The target was a SnoaL-like domain-containing protein from Alphaproteobacteria.

Target sequence: MSSSEEVVRTWFRRVWEEEDVSAIDEMLQHDTNASGFGSQTLVGPEQFKQMHAALCALISNTKVTFDKFMQQDDWISLLCTINANSTETGKAVSITGSAWIRTGDGKILEGYDHFDFMGLWAQLELLPQDCFEQGLSGQKIK

Starting nanobody (VHH), numbered sequentially along the chain: EVQLVESGGGLVQAGGSLRLSCVASGITISGHKMAWYRQPPGNERDWVATITDRAINYADSVKGRFTVSRDNAKNTLYLQMNSLEPEDTATYYCWDSSASIWGQGTLVTVSS

Predicted starting complex, target first:
Amino acid sequence: MSSSEEVVRTWFRRVWEEEDVSAIDEMLQHDTNASGFGSQTLVGPEQFKQMHAALCALISNTKVTFDKFMQQDDWISLLCTINANSTETGKAVSITGSAWIRTGDGKILEGYDHFDFMGLWAQLELLPQDCFEQGLSGQKIK
Amino acid sequence: EVQLVESGGGLVQAGGSLRLSCVASGITISGHKMAWYRQPPGNERDWVATITDRAINYADSVKGRFTVSRDNAKNTLYLQMNSLEPEDTATYYCWDSSASIWGQGTLVTVSS
Repeated sequence: MSSSEEVVRTWFRRVWEEEDVSAIDEMLQHDTNASGFGSQTLVGPEQFKQMHAALCALISNTKVTFDKFMQQDDWISLLCTINANSTETGKAVSITGSAWIRTGDGKILEGYDHFDFMGLWAQLELLPQDCFEQGLSGQKIK
Repeated sequence: EVQLVESGGGLVQAGGSLRLSCVASGITISGHKMAWYRQPPGNERDWVATITDRAINYADSVKGRFTVSRDNAKNTLYLQMNSLEPEDTATYYCWDSSASIWGQGTLVTVSS
């Protein structure tokens, strides 16, 4: 296992499965950018921790499965499945996503995440179950 | 120093009951997302239950047998375990997500 692969696998395990906030301070640099969590790029550990805390309030018992894992130079490209339970209801939730991550010196230097948050919101009952289909029809989702 | 200390583990026969305690120091646990996990010998850590101010949820394997409660005045999280089975044998860990801290665990052994 390459050092980049080990860094990325450790990142998902500690941050998302273990909800370990100290990993964010240890593994991000002050200028690490992360996109894919809303409309703005998160920069540095403090901004990432705010988004992380919000997500960890919504889901619990998170398990990450890597379906594909590729590397070129310092870049990792991955597909994964996230299984969890709603913190509020205990209902099982499952989403997929992808990420492109550049590593260096045991750290994450930048990340570009593409996770199915609309599907997550639907499973958490924050959006209608058919929100994707409503959007496909060109109608305002209600 | 911030720490969580579990206690109440021990040896019990199948069908018996135990009550685990998790006493927090250096932090106030009121309002925190907390959980119990367990690690059976030679296996990965398994989720047991999660508690917030809004909800308590359990793994399917323990529903109806285990109950989580929190006493904010004593700064303590509890796990009441009834109808214990040999499969419940594990080290039980208290975890506070809001404070990002784990306890060191307490061993529960259920004999047949």

Every structure and every effect on binding described here was computed, not measured.

The first variant carried Lys33→Arg in the binder's CDR1. The lysine formed a salt bridge with target Glu19 and hydrogen bonds to Ser60 and the backbone of Cys56 and Ile59. For predicted binding, the edit was highly detrimental, and the starting design remained the template, the best design so far. The variant could not be placed reliably on the target. Arginine kept the charge, so its broad, flat guanidinium group probably fitted poorly where lysine's compact tip had sat.

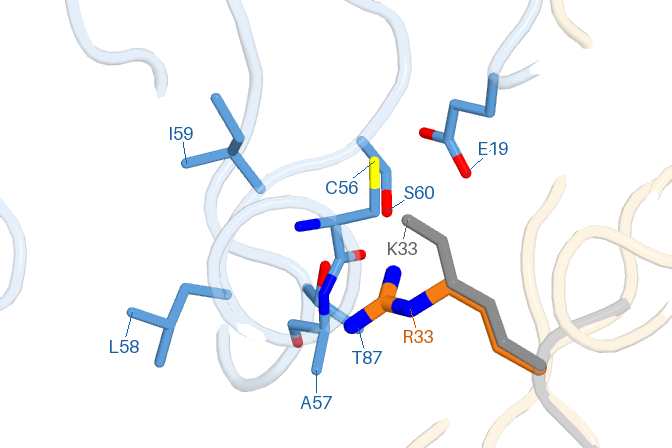
Lys33→Arg overlaid on the template's pose near target Glu19, Cys56, Ile59 and Ser60, with the old side chain gray, the new one orange and target residues blue. Throughout, dashed lines are the polar contacts of just the one model drawn; the text goes by what most predictions agree on, which may be fewer bonds.

Asn57→Ile changed a CDR2 residue that hydrogen-bonded to the backbone of target Thr87, Glu88 and Gly90 and rested against Thr89 and Gly90. The effect on computed binding was positive, and this variant became the template. Isoleucine gave up the hydrogen bonds and lay against Thr87, Thr89 and Gly90. Exposed hydrogen bonds compete with water, so covering this loop with a nonpolar side chain may have been worth more.

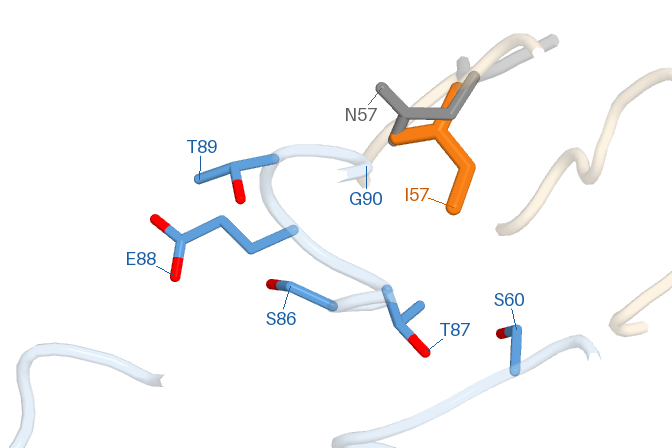
Asn57→Ile beside target Thr87, Glu88, Thr89 and Gly90.

Tyr58→Ala + Ser100→Gly trimmed a CDR2 tyrosine with no lasting target contact and a CDR3 serine that leaned on target Asp20. The template was predicted to remain the better binder. Neither new residue kept steady contact with the target. The lost Asp20 contact, a more flexible CDR3 or the loss of tyrosine's support for the nanobody fold could each have contributed.

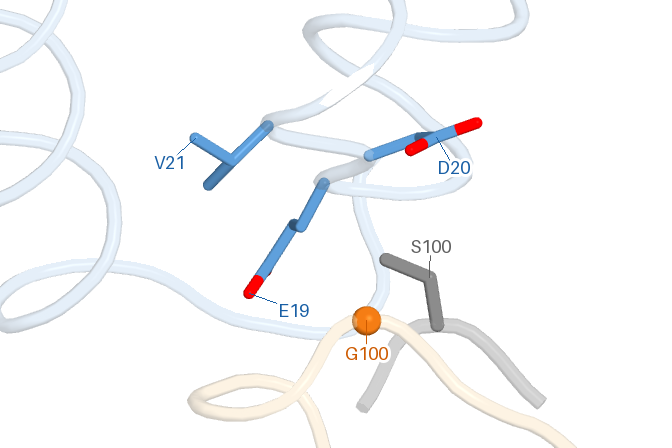
Ser100→Gly near target Glu19, Asp20 and Val21.

Thr50→Val + Ser97→Leu replaced a CDR2 threonine that grazed target Ser60 and a CDR3 serine hydrogen-bonded to target Glu19. For modelled binding, the pair was strongly detrimental. Val50 settled against Ser60 and Leu97 against Glu19, while binder Tyr37 gained a hydrogen bond to target Asn61 and binder Trp95 lost contact with Glu19. Putting hydrocarbon in place of a carboxylate's hydrogen-bond partner was a plausible cost, although the edits were not tested separately.

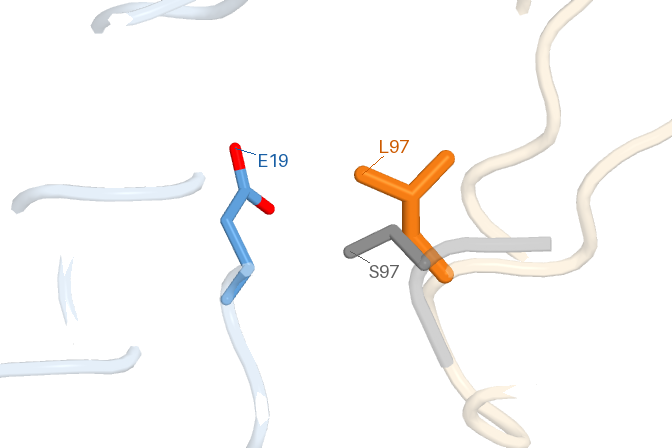
Ser97→Leu beside target Glu19.

Ile57→Ser + Ser97→Pro altered the isoleucine lying on target Thr87, Thr89 and Gly90, along with the serine bonded to target Glu19. The predicted effect on binding was negative. Ser57 hydrogen-bonded to the Thr87 backbone and touched Thr89, while Pro97 met Glu19 with no hydrogen bond to donate. Thinner coverage of the loop, the missing bond to Glu19, or both may have been responsible.

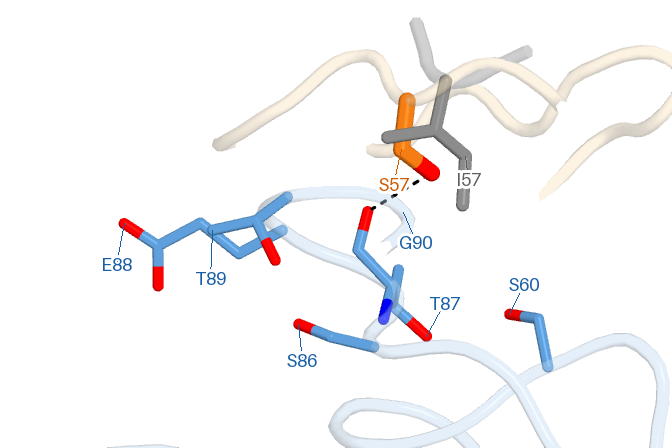
Ile57→Ser beside target Thr87, Thr89 and Gly90.

Ile57→Leu + Ser100→Asn exchanged that same isoleucine for its isomer and enlarged the serine next to target Asp20. The template was expected to be by far the better binder. No dependable binding arrangement emerged, so contacts could not explain the result. Leucine's different branching or asparagine's extra bulk might have spoiled the fit.

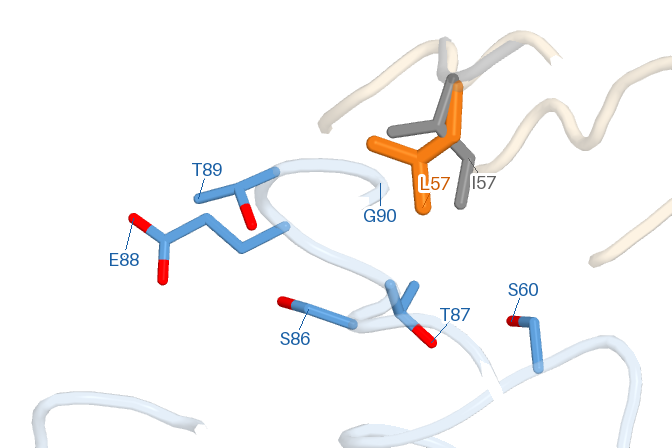
Ile57→Leu superimposed on the template's pose near target Thr87, Thr89 and Gly90.

Ser100→Arg changed only the CDR3 serine resting on target Asp20. For predicted binding, it was severely detrimental. The nanobody's position on the target became uncertain. A positive charge near target Glu18, Glu19 and Asp20 might have looked attractive, but this version of CDR3 perhaps could not accommodate so long a side chain.

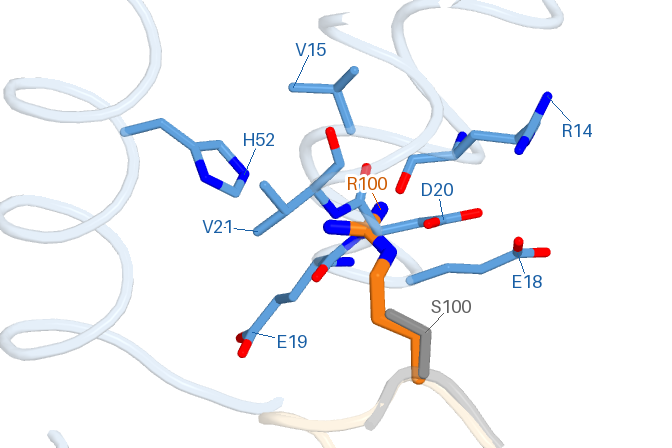
Ser100→Arg overlaid on the template's pose near target Glu18, Glu19, Asp20, Val21 and His52.

Thr52→Ser removed a methyl group from a CDR2 residue that only brushed target Thr87. The effect on modelled binding was positive, and the edit joined Ile57 in the template. Serine touched Thr87 just as lightly, so the contacts did not explain the gain. The smaller, unbranched residue may have let CDR2 settle more comfortably.

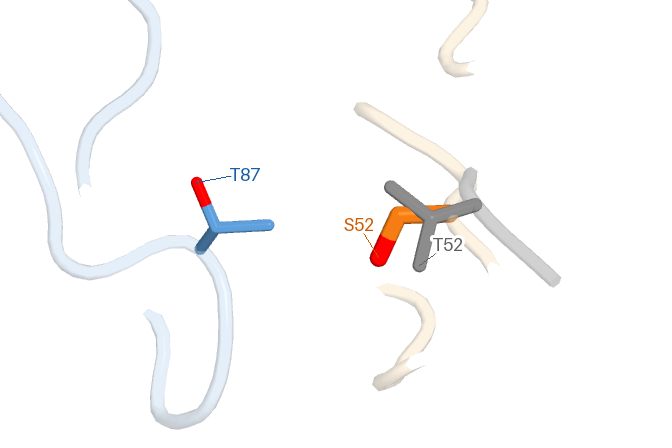
Thr52→Ser beside target Thr87.

Ala55→Lys put a long, positive side chain where a CDR2 alanine sat against target Glu88. The template was predicted to bind much better than this variant. Lysine nevertheless kept the contact and added a salt bridge to Glu88, leaving the loss unexplained by contacts alone. An exposed ion pair may not have repaid the cost of restraining and partly dehydrating the lysine.

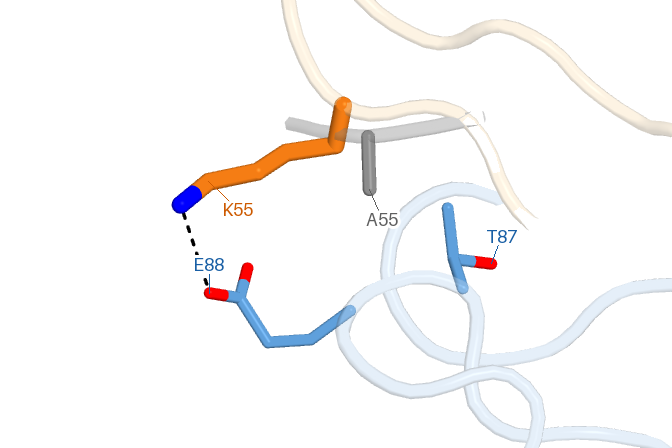
Ala55→Lys beside target Thr87 and Glu88.

Thr50→Ser + Ala55→Ser edited the binder's light contact with target Ser60 and its contact with target Glu88. For computed binding, the combination was highly detrimental. It gave no trustworthy model of the complex. Losing a methyl group at position 50 or adding a hydroxyl at 55 might have disturbed CDR2, but neither could be singled out.

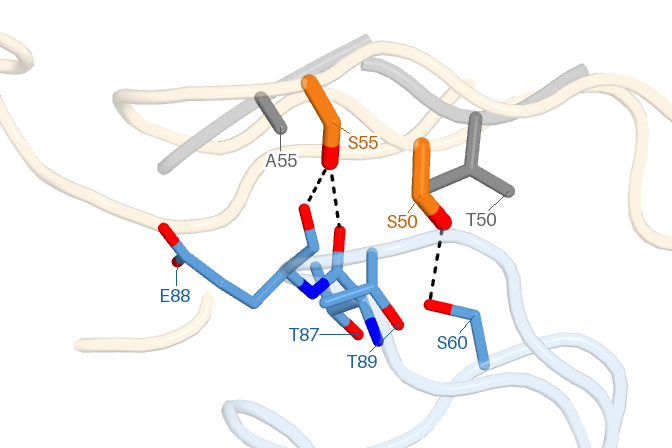
Thr50→Ser + Ala55→Ser near target Ser60, Thr87, Glu88 and Thr89.

Arg54→Asn + Ile57→Tyr replaced a CDR2 arginine lying against target Glu88 and the isoleucine on target Thr87, Thr89 and Gly90. The expected effect on binding was strongly negative. The new contacts could not be assigned with confidence. The aromatic ring may have been too large for this loop, or removing a positive charge near Glu88 may have been costly.

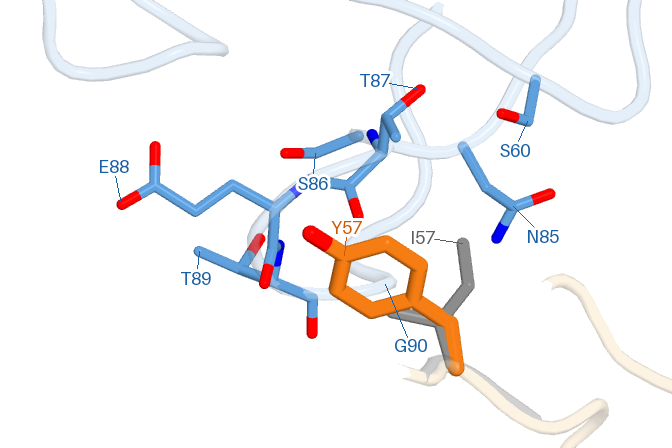
Ile57→Tyr superimposed on the template's pose near target Thr87, Glu88, Thr89 and Gly90.

Ile57→Asn + Ser97→Lys restored the original residue facing that target loop and replaced the serine that touched and hydrogen-bonded to target Glu19. The template remained the better predicted binder by a wide margin. The variant had no well-defined placement. Because Asn57 had supported a defined interface in the starting design, suspicion fell more on crowding by Lys97, though the reversion probably cost something too.

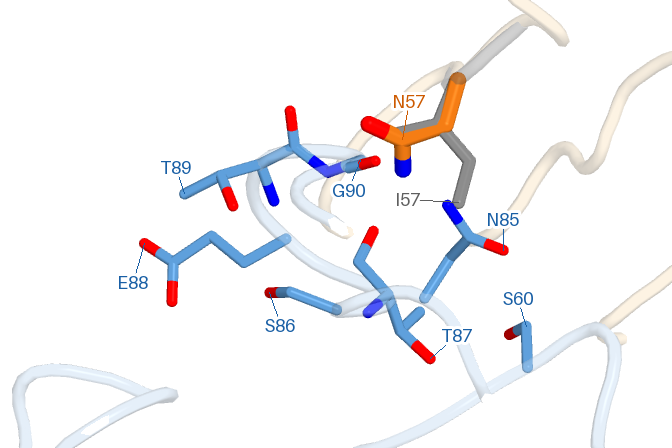
Ile57→Asn overlaid on the template's pose near target Thr87, Glu88, Thr89 and Gly90.

Lys33→Phe + Arg54→Asn changed the lysine linking target Glu19, Cys56, Ile59 and Ser60, together with the arginine on target Glu88. For modelled binding, the edits were severely detrimental. No reliable complex was obtained. Phenylalanine could supply neither lysine's charge nor its hydrogen bonds, a likely cause, although Asn54 may have shared the blame.

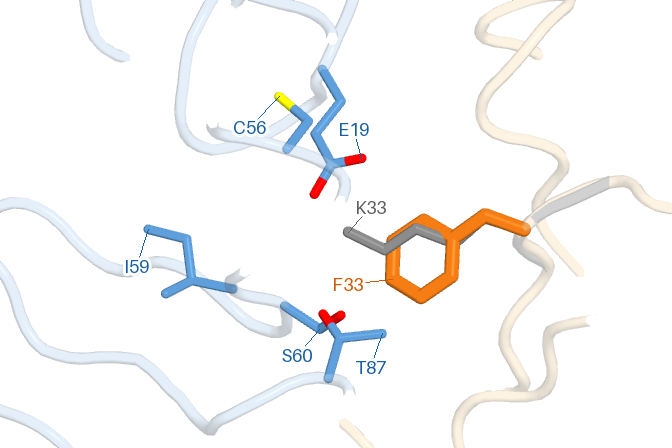
Lys33→Phe superimposed on the template's pose near target Glu19, Cys56, Ile59 and Ser60.

Ser97→Asn + Ser100→Arg changed two CDR3 serines. In this template, Ser97 touched and hydrogen-bonded to target Glu19, while Ser100 bonded to the backbone of target Glu19 and Val21 and rested on Asp20. The predicted effect on binding was positive, and both edits entered the template.

The nanobody shifted, and CDR3 engaged a helical stretch of the target. Asn97 hydrogen-bonded to the backbone of target Ala53 and touched Cys56. Arg100 lay against target Val21 and Ala53 and hydrogen-bonded to His52 and the Lys49 backbone. Binder Lys33 traded packing against target Ser60 for Cys56 and Thr87, and binder Tyr37 met target Glu18. Binder Trp47 and Ile57 lost contact with target Asn85 and Thr87, respectively. Since Arg100 alone had fared so badly, its value apparently depended on context, perhaps on Asn97, the intervening Thr52→Ser edit, or both.

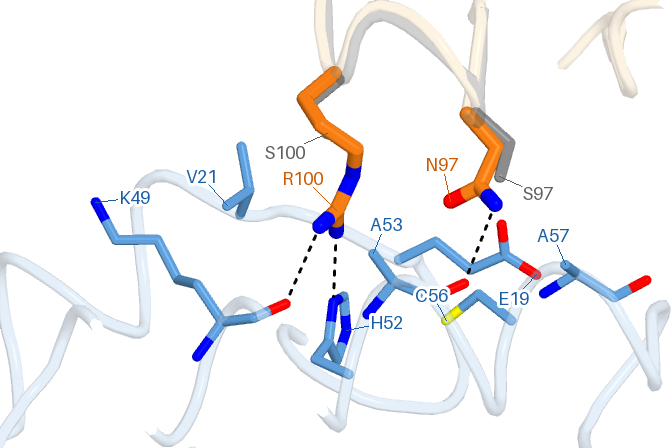
Ser97→Asn + Ser100→Arg near target Val21, Lys49, His52, Ala53 and Cys56, with the earlier binder overlaid on the variant's pose.

Lys33→Leu replaced the lysine that still paired with target Glu19, hydrogen-bonded to Ser60 and the Cys56 and Ile59 backbone, and now pressed against Cys56 and Thr87. The template was computed to be the far better binder. The variant's docking was unresolved. As with arginine and phenylalanine, the likely problem was the absence of a compact ammonium group among these oxygen atoms.

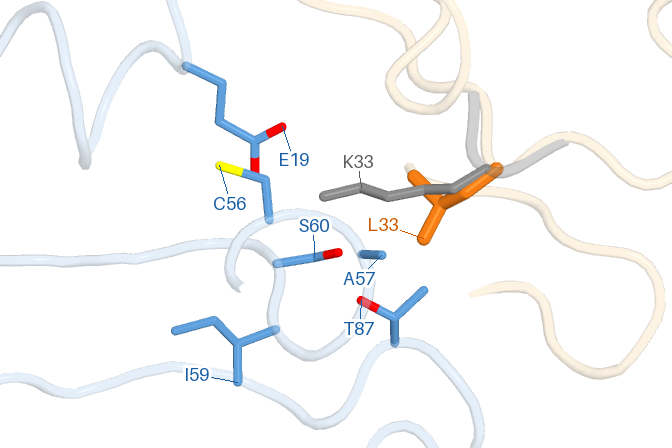
Lys33→Leu overlaid on the template's pose near target Glu19, Cys56, Ile59, Ser60 and Thr87.

Ser52→His enlarged the CDR2 serine, which by now hydrogen-bonded to the backbone of target Thr87. For predicted binding, this was strongly detrimental. Histidine touched Thr87 without the bond, and binder Arg54 lost both its packing and its salt bridge with target Glu88. Binder Glu44 gained a salt bridge to target Arg13 but also approached the like charge of Glu18. The ring probably pushed part of CDR2 away from the target loop.

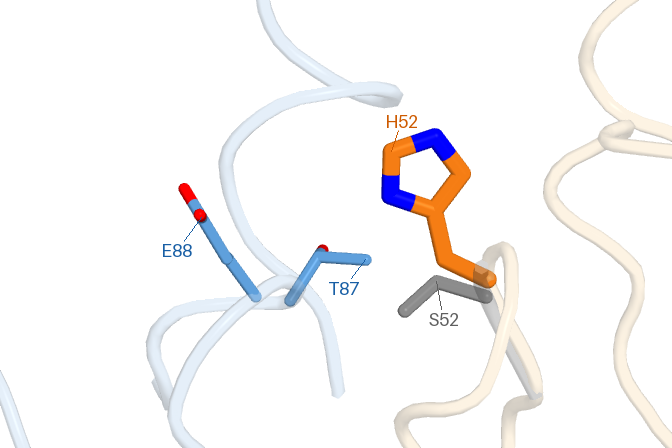
Ser52→His beside target Thr87 and Glu88.

The best design overall carried Thr52→Ser + Asn57→Ile + Ser97→Asn + Ser100→Arg. It was predicted to bind far better than the starting nanobody, with a confidently modelled interface.

Its sequence: EVQLVESGGGLVQAGGSLRLSCVASGITISGHKMAWYRQPPGNERDWVATISDRAIIYADSVKGRFTVSRDNAKNTLYLQMNSLEPEDTATYYCWDNSARIWGQGTLVTVSS

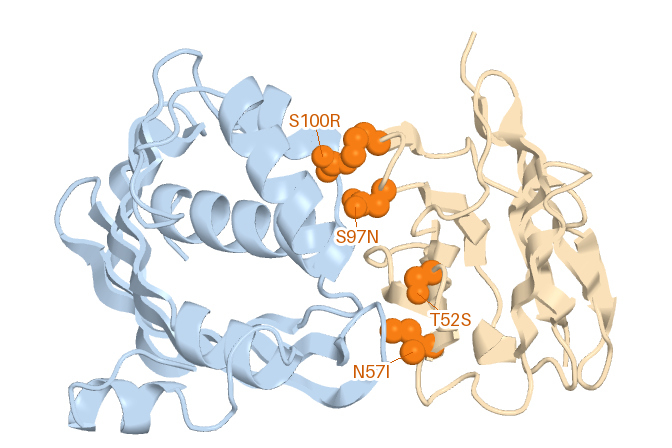
The whole final complex, with the target pale blue, the binder pale orange and the side chains that differ from the start as orange spheres.

The predictions favored a binder anchored by lysine at position 33, joining target Glu19 to Ser60 and the backbone of Cys56 and Ile59. Facing the target's Thr87 to Gly90 stretch, they favored a small serine at 52 and a nonpolar isoleucine at 57, with alanine retained at 55, Arg54 beside target Glu88 and Thr50 against target Ser60. In CDR3 they favored polar Asn97 and long Arg100 together, reaching the target helix from Lys49 to Cys56, while Trp95 met target Glu19 and Val21. Framework residues Tyr37, Glu44, Arg45 and Trp47 completed the modelled interface but, like Trp95, were never varied.

The predictions disfavored replacing Lys33, even with arginine, placing bulky residues at 52 or 55, and introducing Arg100 on its own. Leucine, proline or lysine at 97, and leucine, serine or tyrosine at 57, also accompanied weaker predicted binding, though only in paired edits. On this acidic surface, added positive charge appeared to help only where the side chain also fitted.